Engineer: The target is shikimate kinase from Bacillaceae, with this sequence: MRTIFLIGFMGCGKTTVGRLLAEELGLGFIDTDLEIENKAQKSISRIFLEEGEKRFRELETSLINEIAGKEMVVATGGGAILKEMNRQTMKKTGMVIFLEASEEEIAKRLANDETRPLLAGDKQKEIKERLAARLPLYHAASHTQIPVDGKAPETIVKEIAGWLKQA

The starting minibinder is: MKPKDYTKEQLLKKIKKLFEKYGVMDNPDIQAYYNDLDKKDRKRLVKILEALIEASEYSIEYFLDFVLEQAEEFRKKQ

Predicted complex (target, then binder):
């Protein structure tokens, strides 16, 4: 089985779906953000502050290259698809699944996220603009898309597993 | 114009505008963190603004995580 990459906008459920999918398939699971933090021994925020975005992007690309071709489920950072090299590596070496959430669904999920306190303010405009700008990149990087609106993670996992059997 | 070219007053104004753009200025902990930035030297504010811009360009999630992390660190030191 090739590497299974999950891509998608913030709030789409990449990590939750990824862990459940890995369990369903009997595969290992990596969240690239967590792995970068473990290797760097500091938070991503600290990497940006102390070493800059360029260093973070180097670590991200290096990790994707290291993982490529291994039998694992990989949840990627939301900006991983911004770099063409990452898009090409993932698509050439793995099965790339875009977890597609509407802007309304993303807003709902962020409002209900207990791990990040609710922040006052209007983020819907920024979410809409950012999602619209990135959508072509998600499509270019992926082999398939799975709509997530209104679905439990277990349902999404079943749909992914079904698609993988046909691929 | 890059953050290193700005005065301290300009740096603080730019940081505030980013916080307003992403809707975080109404959070009391973030407000307290922002108000304390006036005590930091210019060189430090350059690094903070650079990190904020870069995080926001990467993802809204990274920007929010950065700001929340900084505000929490400030709150714990009070």
């Amino acid at each position: 089985m090739r590497t299974i990459f999950l891509i998608g906008f913030m709030g789409c459920g990449k990590t939750t779906v990824g862990r459940l999918l890995a369990e369903e398939l009997g595969l290992g699971f990596i969240d690239t953000d967590l792995e970068i933090e473990n290797k760097a021994q500091k938070s991503i925020s600290r990497i940006f502050l102390e070493e800059g975005e360029k260093r973070f992007r180097e670590l991200e690309t290096s990790l994707i290259n290291e993982i490529a071709g291994k039998e694992m489920v990989v949840a990627t950072g939301g900006g991983a698809i911004l770099k063409e090299m990452n898009r090409q590596t993932m698509k050439k070496t793995g099965m790339v699944i875009f977890l597609e959430a509407s802007e309304e669904e993303i807003a709902k999920r962020l409002a209900n996220d207990e791990t990040r306190p609710l922040l006052a303010g209007d983020k819907q405009k920024e979410i809409k603009e950012r999602l619209a700008a990135r959508l072509p990149l998600y499509h270019a990087a992926s082999h398939t898309q799975i709509p997530v609106d209104g679905k439990a993670p277990e349902t999404i996992v079943k749909e992914i597993a079904g698609w993988l059997k046909q691929a | 114009m890059k953050p290193k070219d700005y005065t301290k007053e300009q740096l603080l104004k730019k940081i505030k505008k980013l916080f307003e753009k992403y809707g975080v200025m109404d959070n009391p902990d973030i407000q307290a963190y922002y108000n304390d930035l006036d005590k930091k030297d210019r060189k430090r504010l350059v690094k903070i603004l650079e990190a904020l811009i870069e995080a926001s360009e990467y993802s809204i999630e990274y920007f929010l995580d950065f700001v929340l992390e900084q505000a929490e660190e400030f709150r714990k030191k009070q």

Analyst: All structures and outcomes here come from a computational model, so they are plausible predictions that no measurement has confirmed.

Engineer: What happens with A51V and E57R in the binder's third helix, plus D65Y in its fourth?

Analyst: The modelled interaction gets much weaker. V51 covers the target's F48 and L49, as alanine did. R57 removes a like-charge pairing with the target's E53, but loses the backbone hydrogen bond to R134 and brings positive charge near target arginines. Y65 rests against the target's R116 without aspartate's salt bridge. Either polar loss could matter.

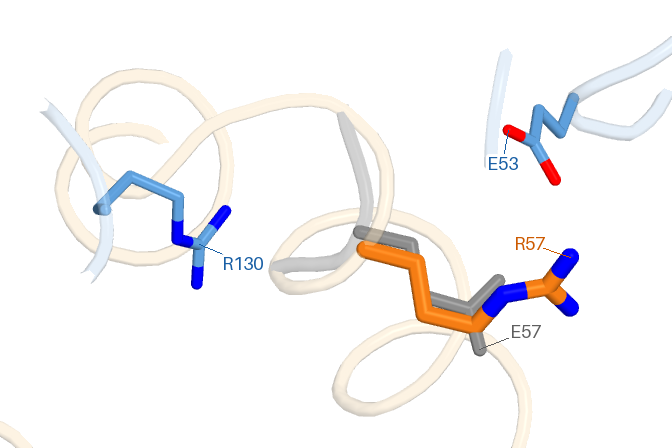
E57R beside the target's E53 and R130, with the old side chain gray, the new one orange and target residues blue. Each close-up shows one of several predicted models, with close polar atoms joined by dashes; some don't hold up in repeat predictions, and the text doesn't count them.

Engineer: What about I60F, L64K and E69D, all in the fourth helix?

Analyst: They are predicted to impair binding severely, leaving no reliable placement of the binder. In the incumbent, still the starting design, I60 nestles among the target's M10, E126, I127 and R130, L64 lies against K123, and E69 hydrogen-bonds to S43. Crowding, repulsion between lysines and a shortened reach are all possible causes.

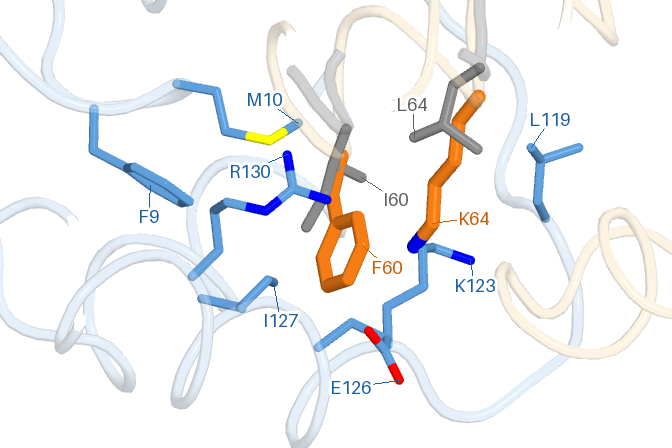
I60F and L64K laid onto the earlier pose, with target residues including M10, K123 and I127.

Engineer: And V24I in a loop, R44Q in the third helix and E73H in the fourth?

Analyst: Binding is predicted to weaken. None of the new residues keeps a steady contact. V24 only grazed the target's L119, but R44 lay against L49 and E73 formed a salt bridge with R46. Those losses may outweigh any relief from removing R44's positive charge near R46.

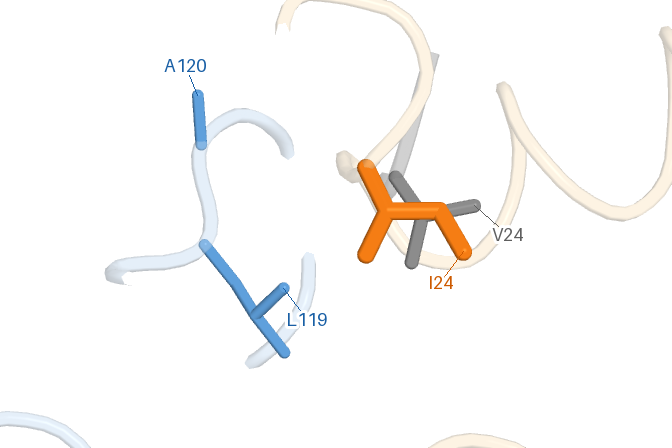
V24I near the target's L119 and A120.

Engineer: How does I60T with L64V fare?

Analyst: It is predicted to weaken binding greatly, and the model cannot settle on a pose. Both side chains shrink, and threonine adds polarity beside the target's M10 and I127. The pair probably buries less hydrophobic surface, and valine is also a poorer helix former than leucine.

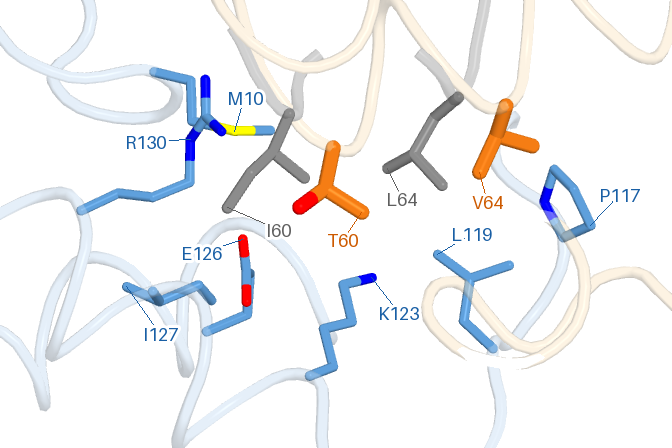
I60T and L64V with target residues including M10, K123 and I127.

Engineer: What do E61D and L68Y do in the fourth helix?

Analyst: The modelled interaction gets stronger, and this variant becomes the incumbent. D61 still touches the target's M10 and R116, though it gives up glutamate's salt bridge. L68 had no steady partner, whereas Y68 reaches the target's P117. Aromatic rings stack well on proline, so that may explain the gain, but neither mutation appears alone.

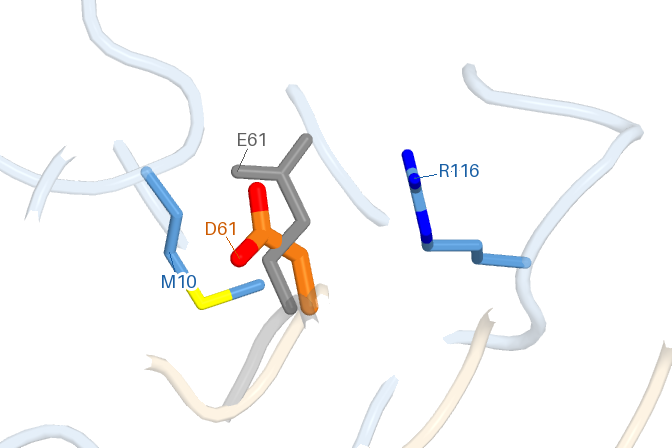
E61D beside the target's M10 and R116.

Engineer: Suppose the binder takes Y58F and E69Q.

Analyst: That is predicted to impair binding sharply, with no dependable pose. Y58, in the third helix, sits against the target's F56, E60, G77 and G79 and hydrogen-bonds to E60 and the A80 backbone. Phenylalanine lacks the hydroxyl for such bonds, making it the likelier cause, although E69Q also alters the partner of the target's S43.

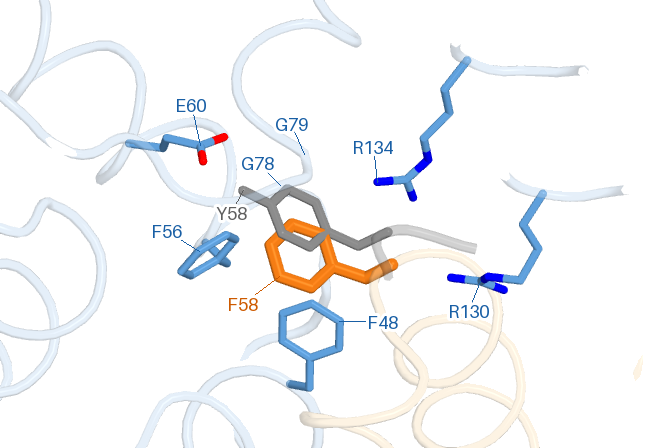
Y58F among target residues including F56, E60 and G79.

Engineer: What about A55Y in the third helix with Y62H in the fourth?

Analyst: The modelled interaction becomes far weaker, and the binder's position is uncertain. A55 just brushes the target's F48, perhaps leaving no room for a ring. Y62 hydrogen-bonds to the target's D33 and fits against I44, F48 and F56, a patch that the shorter, more polar histidine may fill poorly.

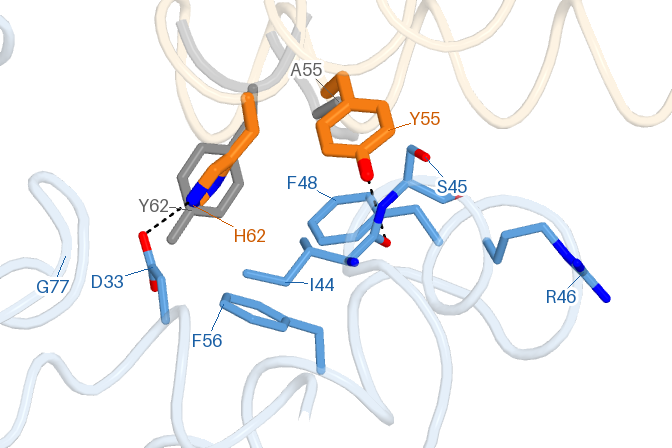
Y62H and A55Y with target residues including D33, I44, F48 and F56.

Engineer: And S59D alone, in the loop between those helices?

Analyst: It is predicted to weaken binding. Serine lightly touches the target's M10, R130 and R134. Aspartate also grazes F9, G78 and G79, but forms no salt bridge with the arginines. It may pay for shedding water without gaining a partner.

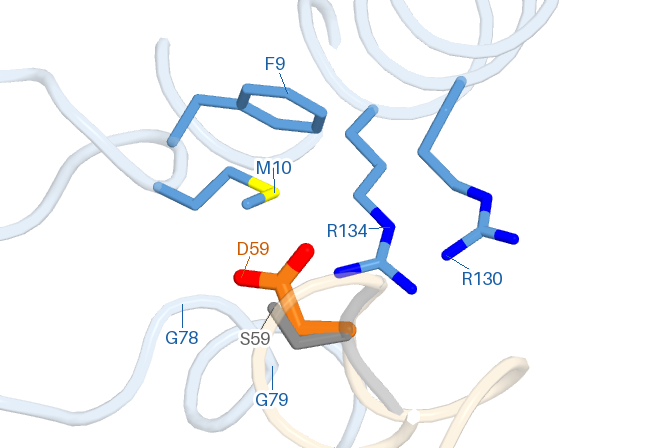
S59D near the target's F9, M10, G78, G79, R130 and R134.

Engineer: How do the loop mutations G23Y and S59T compare?

Analyst: Together they are predicted to impair binding heavily. G23 hardly touched the target, while Y23 lies on its L119, A120 and G121, and T59 meets its G78. However, the binder's Y58 loses its packing on E60 and its hydrogen bond to the A80 backbone. The added bulk may shift the binder enough to unseat that tyrosine.

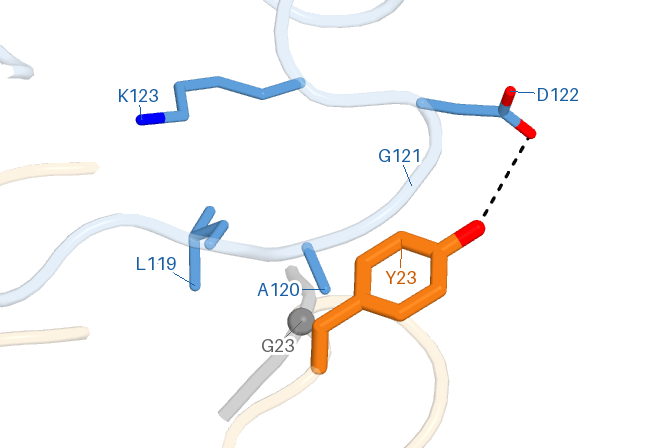
G23Y beside the target's L119 through K123.

Engineer: What does A55K do by itself?

Analyst: The modelled interaction gets much weaker, with no credible pose. This single mutation shows that binder position 55 is sensitive despite alanine's slight contact. A long, charged side chain probably fits badly beside the target's hydrophobic F48.

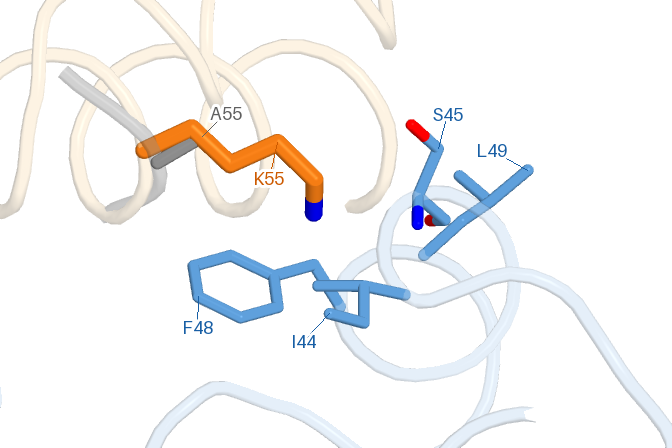
A55K laid onto the earlier pose, near the target's I44, S45, F48 and L49.

Engineer: What about E54T, E57Y and D61T?

Analyst: They are predicted to weaken binding drastically, and no convincing complex emerges. In the third helix, E54 lay on the target's F48 and hydrogen-bonded to the E53 backbone, while E57's backbone bonded to R134. D61 touched M10 and R116. Removing these acids should ease repulsion from the target's E53, but lost packing or lost attraction to its arginines may count for more.

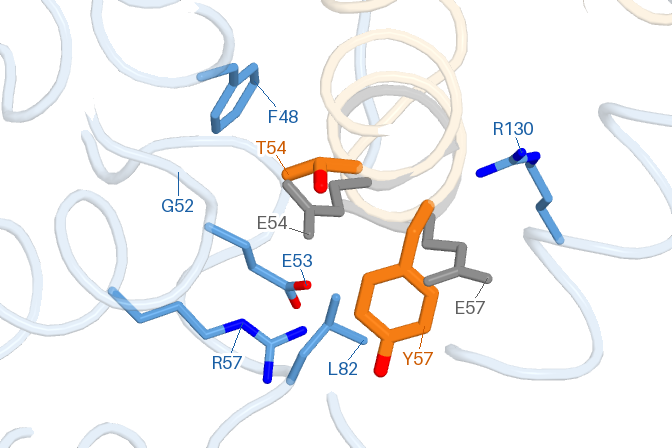
E57Y and E54T with target residues including F48, E53 and R130.

Engineer: And E50R, also in the third helix?

Analyst: It is predicted to improve binding, so it joins D61 and Y68 in the incumbent. Neither glutamate nor arginine makes a steady target contact here, so contacts do not explain the gain. Longer-range electrostatics or an effect on the binder's own helix is possible.

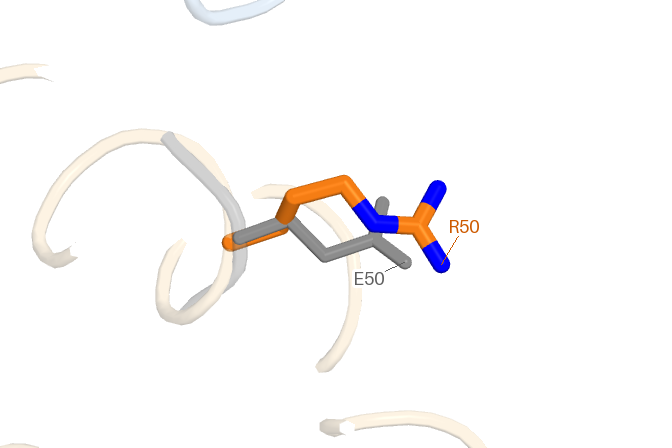
E50R, with no target residue close enough to be drawn.

Engineer: What happens with A55W?

Analyst: Binding is predicted to weaken greatly, and the pose becomes unreliable. The incumbent's alanine rests on the target's F48, and hydrophobic character alone is evidently not enough to replace it. Alongside the lysine and tyrosine variants, this suggests a limit on size.

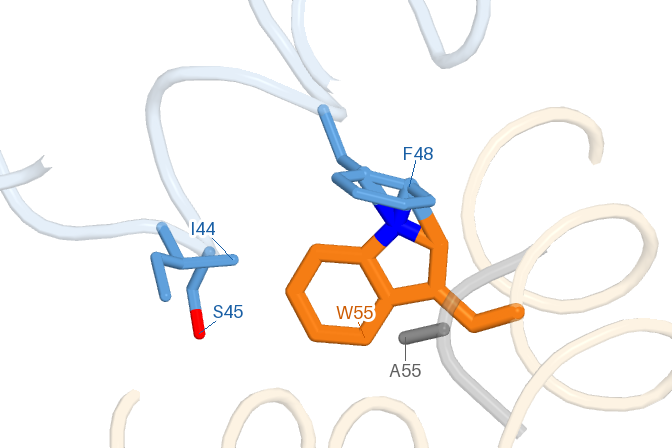
A55W beside the target's I44, S45 and F48.

Engineer: How about K21R in the first helix, with Y58D and Y68L?

Analyst: The modelled interaction is far weaker. R21 preserves the salt bridge to the target's E126. D58 keeps the backbone bond to R134 and gains a salt bridge with the target's R57, but sits near the like-charged E53 and loses tyrosine's packing on F56 and its bonds to E60 and A80. L68 lets go of P117. Losing the aromatic rings probably outweighs the new charge pair.

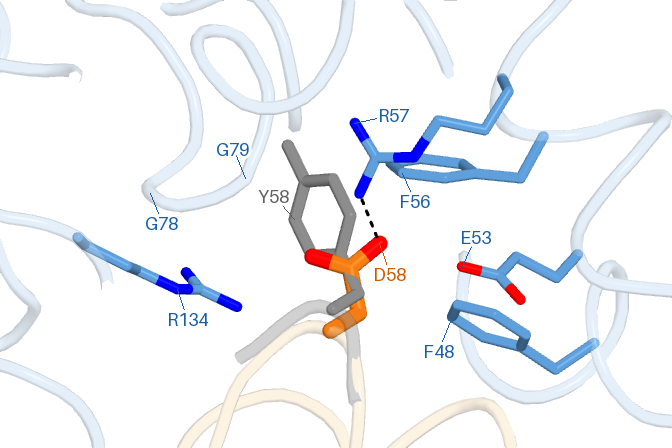
Y58D among target residues including E53, F56 and R57.

Engineer: And A55T, I60L and L64F?

Analyst: They are predicted to strengthen binding, making this variant the incumbent. T55 stays against the target's F48 and is apparently small enough to fit. L60 keeps M10, trading E126 and I127 for R130. Where L64 only skimmed M10, F64 covers M10, R116 and P117. That broader packing is a plausible source of the gain, though no variant isolates it.

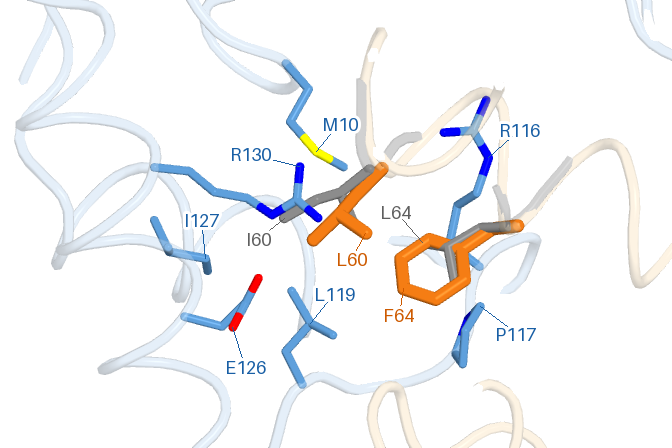
I60L and L64F with target residues including M10, R116, P117 and R130.

Engineer: Which design is best overall?

Analyst: That one, carrying E50R, A55T, I60L, E61D, L64F and L68Y. It has a confidently modelled interface and is predicted to bind much more strongly than the start. Its sequence is: MKPKDYTKEQLLKKIKKLFEKYGVMDNPDIQAYYNDLDKKDRKRLVKILRALIETSEYSLDYFFDFVYEQAEEFRKKQ

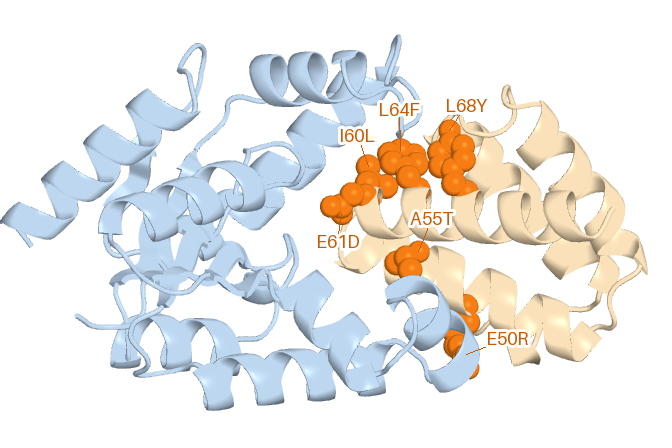
The final complex, with the target pale blue, the binder pale orange and side chains that differ from the start as orange spheres.

Engineer: What does this target want from a binder?

Analyst: The predictions favor an interface carried by the binder's third and fourth helices. They favor tyrosine at 58, bonding to the target's E60 and A80, and at 62, bonding to D33 beside F48 and F56. Leucine at 60 and aromatic rings at 64 and 68 suit the target's M10, R116 and P117 surface. Acids at binder positions 65, 69 and 73 pair with the target's R116, S43 and R46, and arginine is preferred to glutamate at 50.

They disfavor large side chains at binder position 55 and aspartate at 59. With less certainty, since these mutations came in groups, they also argue against replacing the tyrosines at 58 and 62, shrinking 60 and 64, removing the glutamates at 54 and 57, or adding loop bulk that disturbs Y58.